Designing an antibody Fv against a HicA family toxin

The target is a bacterial addiction module toxin of the HicA family, and the binder is an antibody Fv with a heavy chain (HC) and a light chain (LC). Nothing here rests on binding measurements: every structure and outcome is a prediction.

Target: MAPRTFDRDLRDLLQAAGCRMIRQGKGSHEIWTSPAGGTSFAVPVGIASRHTANAILKQAGLKKAF

Starting design: VH: QVQLVESGGGVVQPGRSLRLSCAASGFTSVLYEFHWVRQAPGKGLEWVAVIKMVNGKKYYTDSVKGRFTISRDNSKNTLYLQMNTLRAEDTAVYYCARYILEINLPPGLDPDVWGKGTTVTVSS VL: DIQMTQSPSSLSASVGDRVTITCRASQSIDDDLNWYQQKPGKAPKLLIYAASRLQSGVPSRFSGSGSGTDFTLTISSLQPEDFATYYCQQDDSHPWTFGGGTKVEIK

The two are predicted to dock like this:
């Protein structure tokens, strides 16, 4: 089975860092928060770009991982 | 404390192979990657290889592609560098370094962990 | 590959001087730049990550600035223990690359 998106790996990383989904957003995206209790950030479904995945990681307080 | 210990260096002839090991011990973050970095005598630092934690993808500096293979054994918390077809220009001290993905680590952790290095000399 | 051009290659300074080392990337790397210090016979030590964030345990006389392509490491008041070689390194994309290093010598 070939990988199609970064969706699972990104969410696993966010959870390992203590982030959690706090609600479903508009369309297919989710709203997440970091453990620092700062800003929330959006996590879309169907992430095809490592750039997008890494940008979300930076919002979560993580370095690039993809 | 996290410690990294490299081993497997030595003096070998060109064309031969060596396998470097990096054993990690101590408490560690769950979000980290190990890298190989080398330094030729009297020269600067050169990044060599990584195996990514999230997808297992391997990246290498161009001069070692096709000759070096990075791998890890999570059960032994050990990183390896298989070095085939060694050349004189591979002569260097090889460091294992832990790269922490978390920007805001708890106080008292030391995210910058490097081994003392292991020396590889390739000469005829 | 992203080339990291570091300058100067060496410098001499007196204790108490303000020292500035620069690093230029061949393309934008946002703030994905690290600074390392290396003393002879020792492994490198991380000083600054994400261009400007001070690593835990590093003296506050060290600071980093810049984003995009131009970056600076500053030592506000040079101390005897600061003579070493300094390297910038980008972690924006693989392969990661280091600058050529700056040797800081005490006059």
């Amino acid at each position: 089975m070939a990988p199609r998106t970064f969706d699972r790996d990104l969410r696993d990383l966010l959870q390992a860092a203590g982030c959690r989904m706090i609600r479903q957003g508009k369309g297919s995206h989710e709203i997440w928060t970091s453990p620092a209790g700062g800003t929330s950030f959006a996590v879309p479904v169907g992430i095809a770009s490592r750039h997008t995945a890494n940008a979300i990681l930076k919002q979560a307080g993580l370095k690039k991982a993809f | 404390q996290v410690q990294l210990v490299e081993s497997g260096g030595g003096v070998v002839q060109p064309g031969r192979s060596l396998r470097l090991s990096c054993a990690a011990s101590g408490f560690t973050s769950v979000l980290y990657e190990f890298h190989w970095v080398r330094q030729a005598p009297g020269k600067g630092l050169e990044w060599v290889a990584v195996i990514k934690m999230v997808n297992g993808k391997k990246y290498y500096t161009d001069s070692v592609k096709g000759r070096f293979t990075i791998s890890r054994d999570n059960s032994k918390n050990t990183l390896y560098l298989q070095m085939n077809t060694l050349r004189a220009e591979d002569t260097a001290v090889y460091y294992c370094a832990r790269y922490i993905l978390e920007i805001n680590l708890p106080p008292g952790l030391d995210p910058d962990v490097w081994g003392k290095g292991t020396t590889v000399t390739v000469s005829s | 590959d992203i080339q990291m051009t570091q300058s100067p290659s060496s410098l001499s300074a007196s204790v108490g001087d303000r020292v500035t080392i620069t690093c230029r990337a061949s393309q934008s790397i946002d703030d994905d730049l690290n600074w390392y210090q290396q003393k002879p016979g020792k492994a490198p030590k991380l000083l600054i990550y994400a261009a400007s964030r001070l690593q835990s345990g590093v003296p506050s006389r060290f600071s980093g600035s810049g984003s995009g392509t131009d970056f600076t490491l500053t030592i506000s008041s040079l101390q005897p223990e600061d003579f070493a070689t300094y390297y910038c390194q980008q972690d924006d994309s693989h392969p990661w690359t280091f600058g050529g290093g700056t040797k800081v010598e005490i006059k």

Numbering is sequential along each chain, and residues without an HC or LC label belong to the target. In the starting design, HC Leu31 rests on the helical residues Leu13, Ala16 and Ala17, while HC Val54 meets Asp9, Leu13 and Phe66. CDR-H3 follows a target loop, with backbone hydrogen bonds from HC Leu101 to Lys63 and from HC Ile103 to Gly61. LC Asp31 forms a salt bridge with Lys58, and LC Asp32 and LC Asp92 pair with Lys64. Each variant is made from, and compared with, the best design so far, called the parent.

1. HC Leu101Gln + LC Asp32Phe is expected to reduce affinity. In the parent, HC Leu101 bonds to the Lys63 backbone and LC Asp32 pairs with Lys64. Phenylalanine cannot form that salt bridge, and glutamine makes CDR-H3 more polar, but the variant has no reliable pose to show which matters.

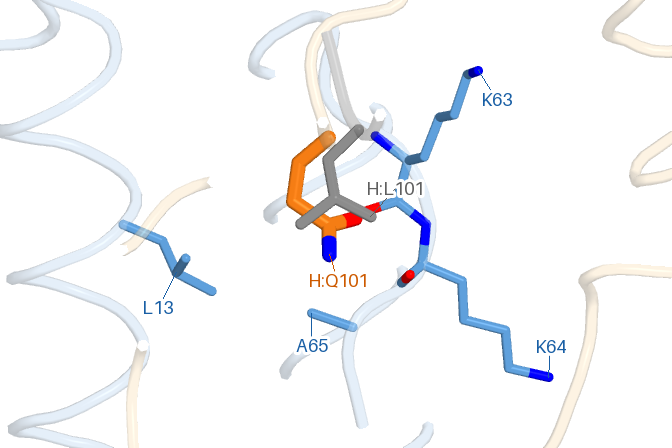
HC Leu101Gln near Leu13, Lys63, Lys64 and Ala65, with the old side chain gray, the new one orange and target residues blue. Dashes in these pictures mark polar contacts in a single prediction; a bond that most other predictions lack is treated as absent in the text.

2. HC Asn104Ile + LC Tyr49Phe is much more likely to bind, by the model, and becomes the parent. HC residue 104 trades a glancing contact with Gly61 for one with Ala36, while LC residue 49 still brushes Lys63. Elsewhere, HC Leu31 reaches Leu62, HC Leu101 reaches Leu13 and HC Lys52 bonds to the Ala65 backbone, though HC Val54 leaves Phe66. These less polar side chains may help seat the Fv indirectly, but their contributions cannot be separated.

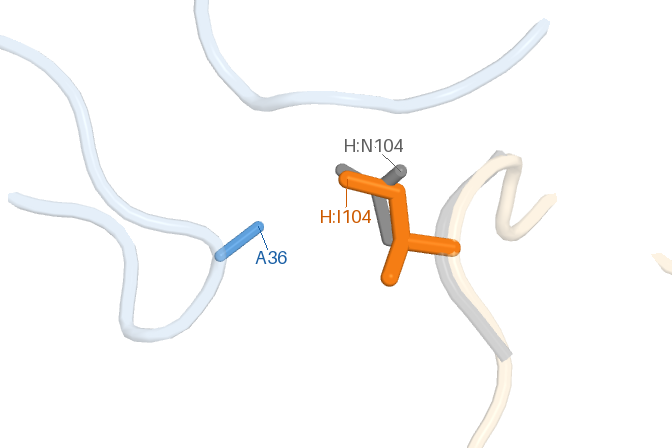
HC Asn104Ile beside Ala36.

3. With HC Ile104Lys + LC Phe49Tyr, affinity is expected to fall. The lysine grazes Gly61 instead of Ala36, and the restored tyrosine makes no lasting contact. Positive charge may be unwelcome near this lysine-rich surface, although the returning hydroxyl could also contribute.

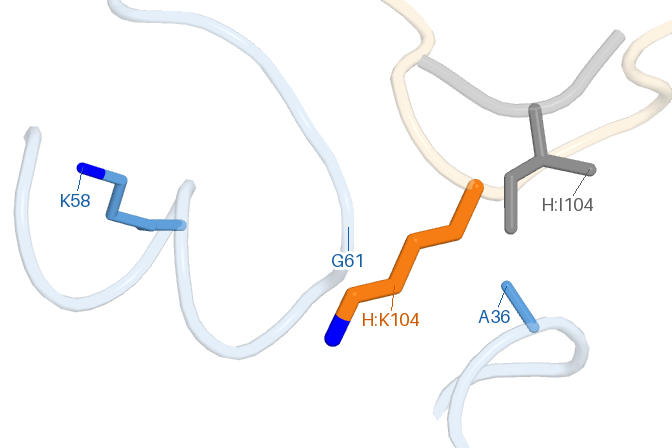
HC Ile104Lys with Ala36, Lys58 and Gly61.

4. HC Glu33Asp + HC Asn55Trp is expected to reduce affinity sharply. The shorter HC Asp33 loses light contact with Lys64 and Ala65. The tryptophan keeps a hydrogen bond to Asp9 and lies against Phe6 and Asp9, but HC Leu31 leaves Leu13 and Leu62, and HC Leu101 also leaves Leu13. Gains elsewhere, including a salt bridge from HC Asp112 to Lys63, apparently cannot repay that hydrophobic packing.

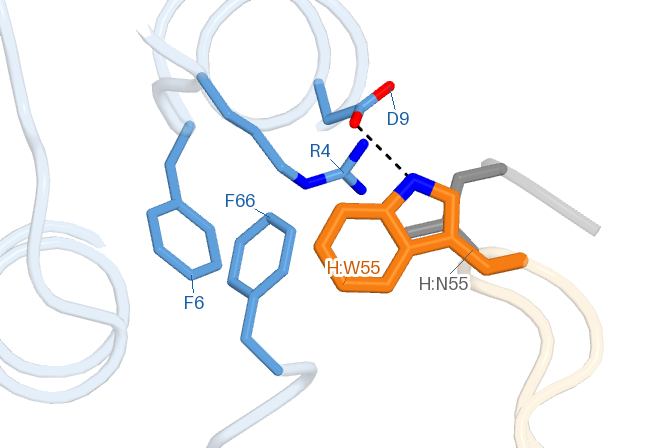
HC Asn55Trp with Arg4, Phe6, Asp9 and Phe66.

5. HC Tyr99Lys + LC Asp32Asn leaves predicted affinity about the same, so the parent stays. HC residue 99 no longer lies against Lys63, and the neutral LC Asn32 only skims Lys64. LC Asp30 also loses its salt bridge to Lys64, while LC Asp92 gains a backbone hydrogen bond there. The lost contacts may be dispensable, or the changes may offset each other.

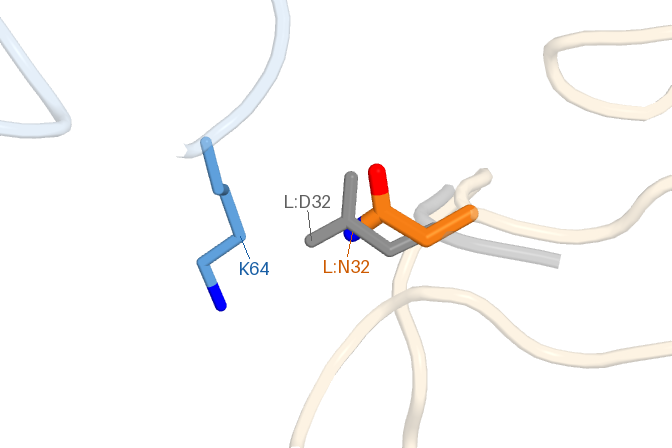
LC Asp32Asn beside Lys64.

6. By the model, HC Leu31Val + HC Leu101Gly is far less likely to bind. The parent's leucines together cover Leu13, Ala16, Ala17, Leu62, Lys63 and Ala65, and the variant cannot be placed with confidence. Shrinking both probably strips away hydrophobic packing, and glycine may also loosen CDR-H3.

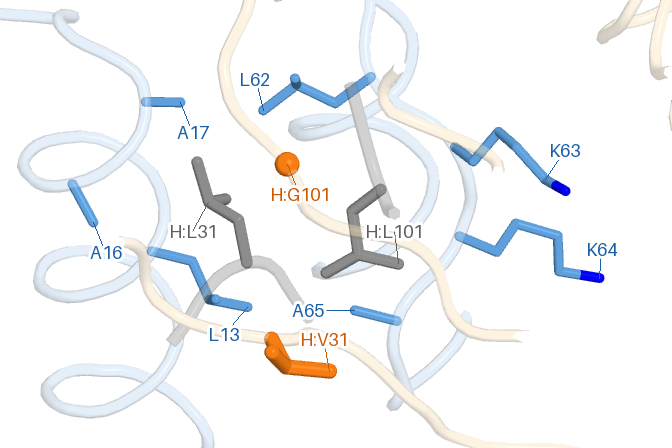
HC Leu31Val and HC Leu101Gly with Leu13, Ala16, Ala17 and Leu62 through Ala65.

7. HC Glu102Leu is expected to enhance affinity and is carried forward. Glutamate lay against Leu62; leucine keeps that contact and adds Ala17. A nonpolar side chain plausibly suits this patch because it avoids the cost of drawing a charge out of water. The gain comes even though HC Leu31 lets go of Leu62, and HC Leu101 of Leu13 and Ala65.

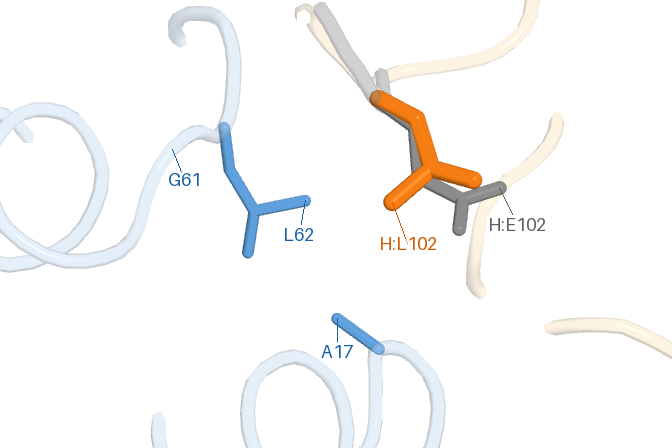
HC Glu102Leu with Ala17, Gly61 and Leu62.

8. HC Pro111Lys + LC Asp32Asn is more likely to bind, by the model, and becomes the parent. HC residue 111 only brushes Lys63, before and after. LC residue 32 exchanges its Lys64 salt bridge for a hydrogen bond to Lys63, which also gains a salt bridge from LC Asp91, and HC Val30 settles against Asp12. The benefit may come from this rearrangement, but neither substitution can be credited alone.

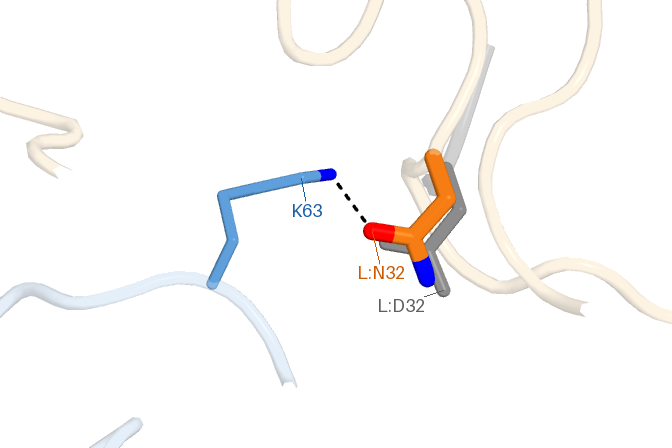
LC Asp32Asn beside Lys63, with the old binder laid onto the new pose.

9. Affinity is expected to drop with HC Leu102Val + LC Asp92Lys. Valine still touches Leu62 but falls short of Ala17. LC Lys92 keeps the backbone hydrogen bond to Lys64 while replacing a salt bridge with a like charge. Either change could explain the decline.

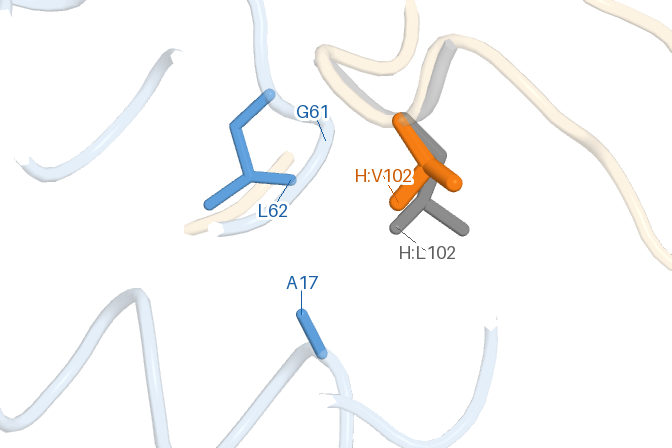
HC Leu102Val with Ala17, Gly61 and Leu62.

10. HC Ile103Val makes no appreciable difference to predicted affinity and is not kept. Valine preserves the backbone hydrogen bond to Gly61 and the packing against Gly61, Leu62 and Lys63, so isoleucine's extra carbon seems to add little.

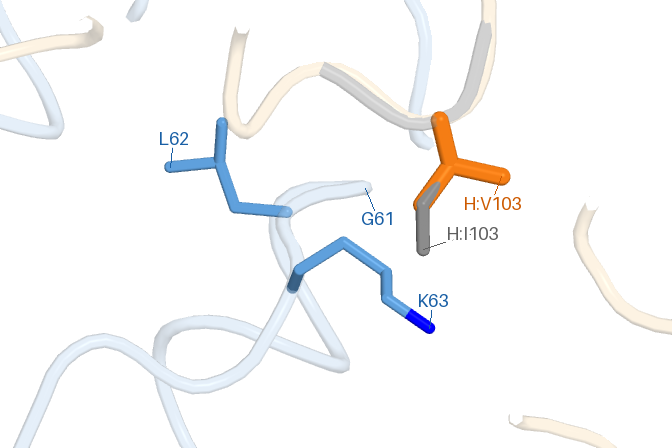
HC Ile103Val with Gly61, Leu62 and Lys63.

11. HC Leu31Asp + LC Asp92Phe is much less likely to bind, by the model. No dependable pose emerges. Aspartate would bring a charge to the nonpolar Ala16 and Ala17, close to the acidic Asp12, while phenylalanine cannot keep the Lys64 salt bridge.

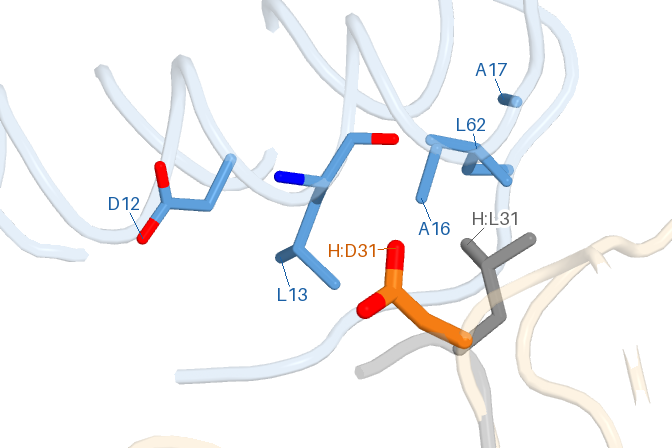
HC Leu31Asp with Asp12, Leu13, Ala16, Ala17 and Leu62, the variant laid onto the earlier design's pose.

12. For HC Ile103Val + LC Asp92Gln, expected affinity is essentially unchanged, and the parent stays. Valine again retains the isoleucine's contacts. Glutamine loses the salt bridge to Lys64 but keeps the backbone hydrogen bond. Since the valine alone was neutral, this salt bridge appears dispensable.

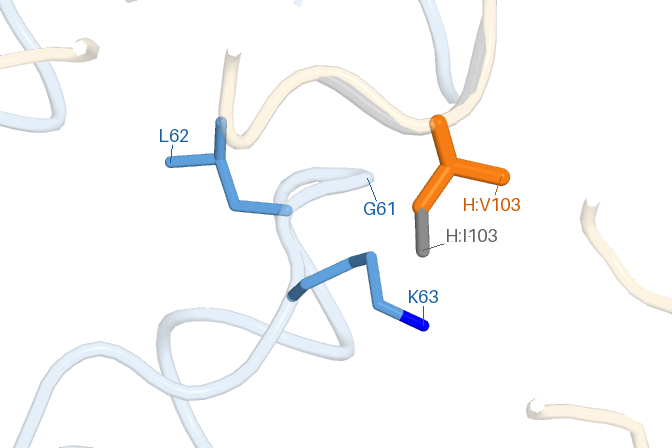
HC Ile103Val beside Gly61, Leu62 and Lys63.

13. A large reduction in affinity is expected from HC Leu31Ile + HC Leu101Ser, which has no trustworthy pose. Isoleucine branches nearer the backbone than leucine and may fit Ala16 and Ala17 poorly. Serine could in principle keep the backbone bond to Lys63, but offers little surface to pack against it.

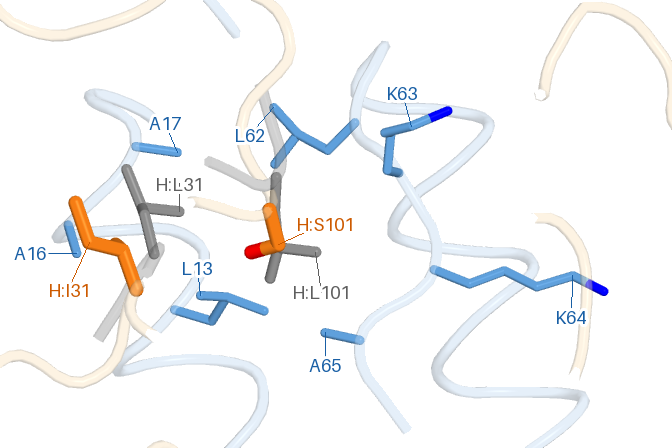
HC Leu31Ile and HC Leu101Ser with Leu13, Ala16, Ala17 and Leu62 through Ala65.

14. HC Lys52Trp + LC Asn32His is expected to reduce affinity greatly. Tryptophan rests on Ala65 without the lysine's hydrogen bond to its backbone, while histidine still bonds to Lys63. LC Asp92 loses both links to Lys64, and HC Val30 leaves Asp12. The added bulk may shift the Fv, disturbing contacts well beyond the substituted sites.

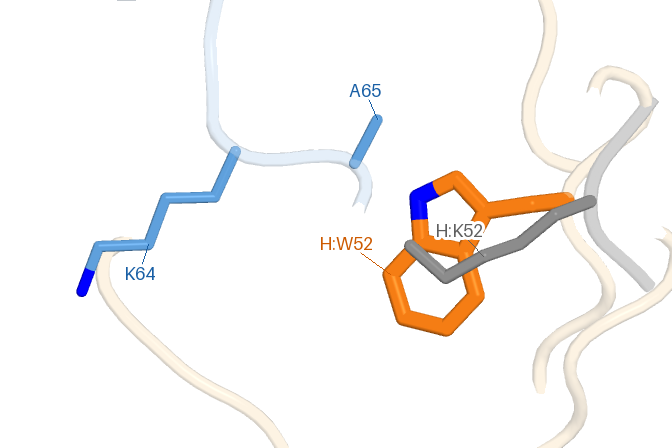
HC Lys52Trp with Lys64 and Ala65.

15. The model rates HC Asn55Glu + HC Leu102Asn as less likely to bind. Where HC Asn55 lightly touched Asp9 and Phe66, glutamate puts a like charge beside Asp9. HC Asn102 keeps Leu62 but loses Ala17, and the bond from HC Lys52 to Ala65 disappears. Repulsion and poorer packing are both plausible causes.

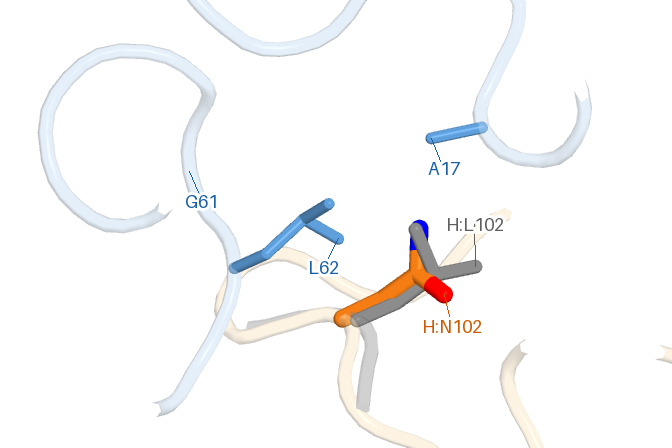
HC Leu102Asn with Ala17, Gly61 and Leu62.

16. With HC Leu31Met + HC Leu101Gly, binding is far less likely, by the model. The pose is again uncertain. Methionine is hydrophobic and could still cover Ala16 and Ala17, but glycine has no side chain to lay against Lys63. Either leucine, or both, may be needed.

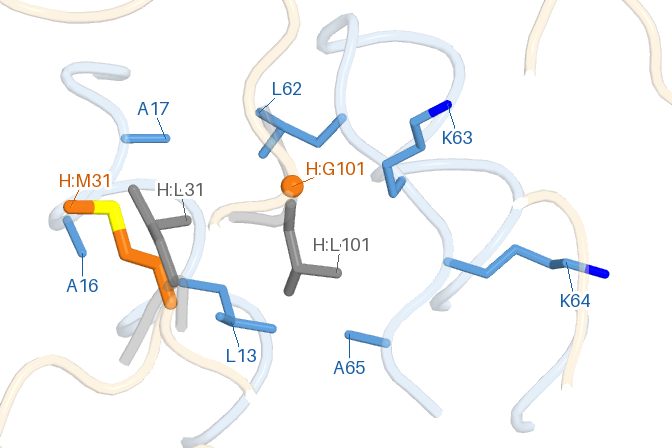
HC Leu31Met and HC Leu101Gly with Leu13, Ala16, Ala17 and Leu62 through Ala65.

17. HC Val30Lys + HC Ile103Trp is expected to reduce affinity. Lysine replaces packing against Asp12 and Leu13 with a salt bridge to Asp12, and tryptophan keeps the isoleucine's contacts with Gly61 through Lys63. LC Asn32 loses its bond to Lys63, though other contacts appear, including a salt bridge from LC Asp31 to Lys58. The contacts do not clearly explain the decline.

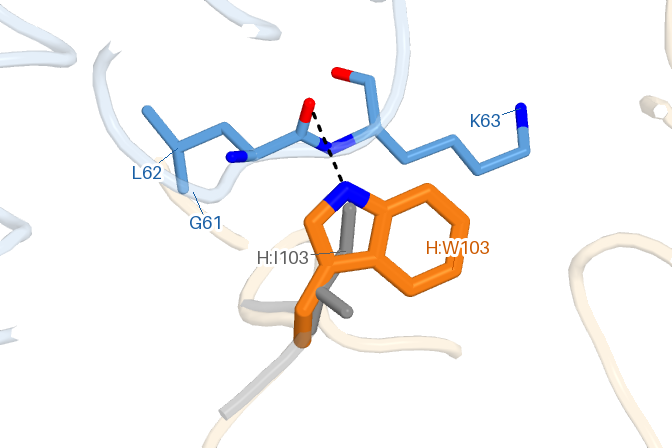
HC Ile103Trp with Gly61, Leu62 and Lys63.

18. LC Asn32Asp + LC Ser52Asn is about as likely to bind as the parent, by the model, and is not kept. Aspartate turns the hydrogen bond to Lys63 into a salt bridge, while LC residue 52 stays clear of the target. Either an amide or a carboxylate seems acceptable beside Lys63.

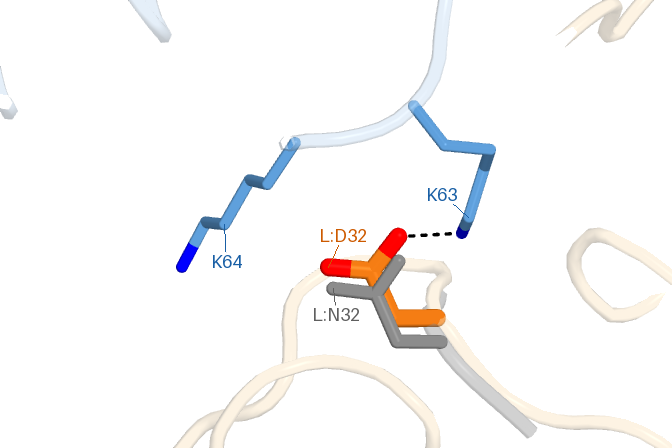
LC Asn32Asp with Lys63 and Lys64.

The best design overall is variant 8, which carries HC Glu102Leu + HC Asn104Ile + HC Pro111Lys + LC Asp32Asn + LC Tyr49Phe. Its interface is modelled with confidence, and it is predicted to be much more likely to bind than the starting design.

Final design: VH: QVQLVESGGGVVQPGRSLRLSCAASGFTSVLYEFHWVRQAPGKGLEWVAVIKMVNGKKYYTDSVKGRFTISRDNSKNTLYLQMNTLRAEDTAVYYCARYILLIILPPGLDKDVWGKGTTVTVSS VL: DIQMTQSPSSLSASVGDRVTITCRASQSIDDNLNWYQQKPGKAPKLLIFAASRLQSGVPSRFSGSGSGTDFTLTISSLQPEDFATYYCQQDDSHPWTFGGGTKVEIK

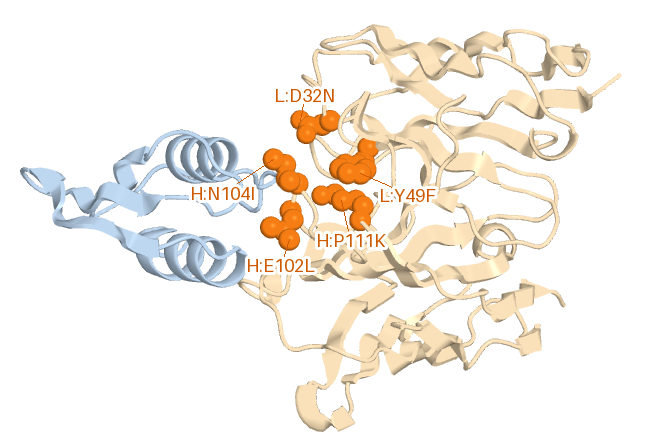
The final complex, with the target pale blue, the binder pale orange and side chains that differ from the start as orange spheres.

The predictions favor a binder that covers the target's hydrophobic patch while pairing backbone to backbone with Gly61 and Lys63. Leucine at HC 102, spanning Ala17 and Leu62, is the best-supported choice because it was tested alone. Leucines at HC 31 and HC 101 are worth keeping: every variant that changed either lacked a reliable pose, although neither was changed by itself. HC 103 accepts isoleucine or valine. The favored design also has valines at HC 30 and HC 54 against Leu13, isoleucine at HC 104 against Ala36, and lysine at HC 52 bonding to the Ala65 backbone.

Around Lys63 and Lys64, the predictions favor polar partners without needing every salt bridge. LC Asp91 pairs with Lys63, LC 32 takes asparagine or aspartate, and LC 92 takes aspartate or glutamine. On the evidence of paired substitutions, they disfavor like charges beside Asp9 or Lys64, smaller or polar replacements for the interface leucines, and tryptophan at HC 52, HC 55 or HC 103.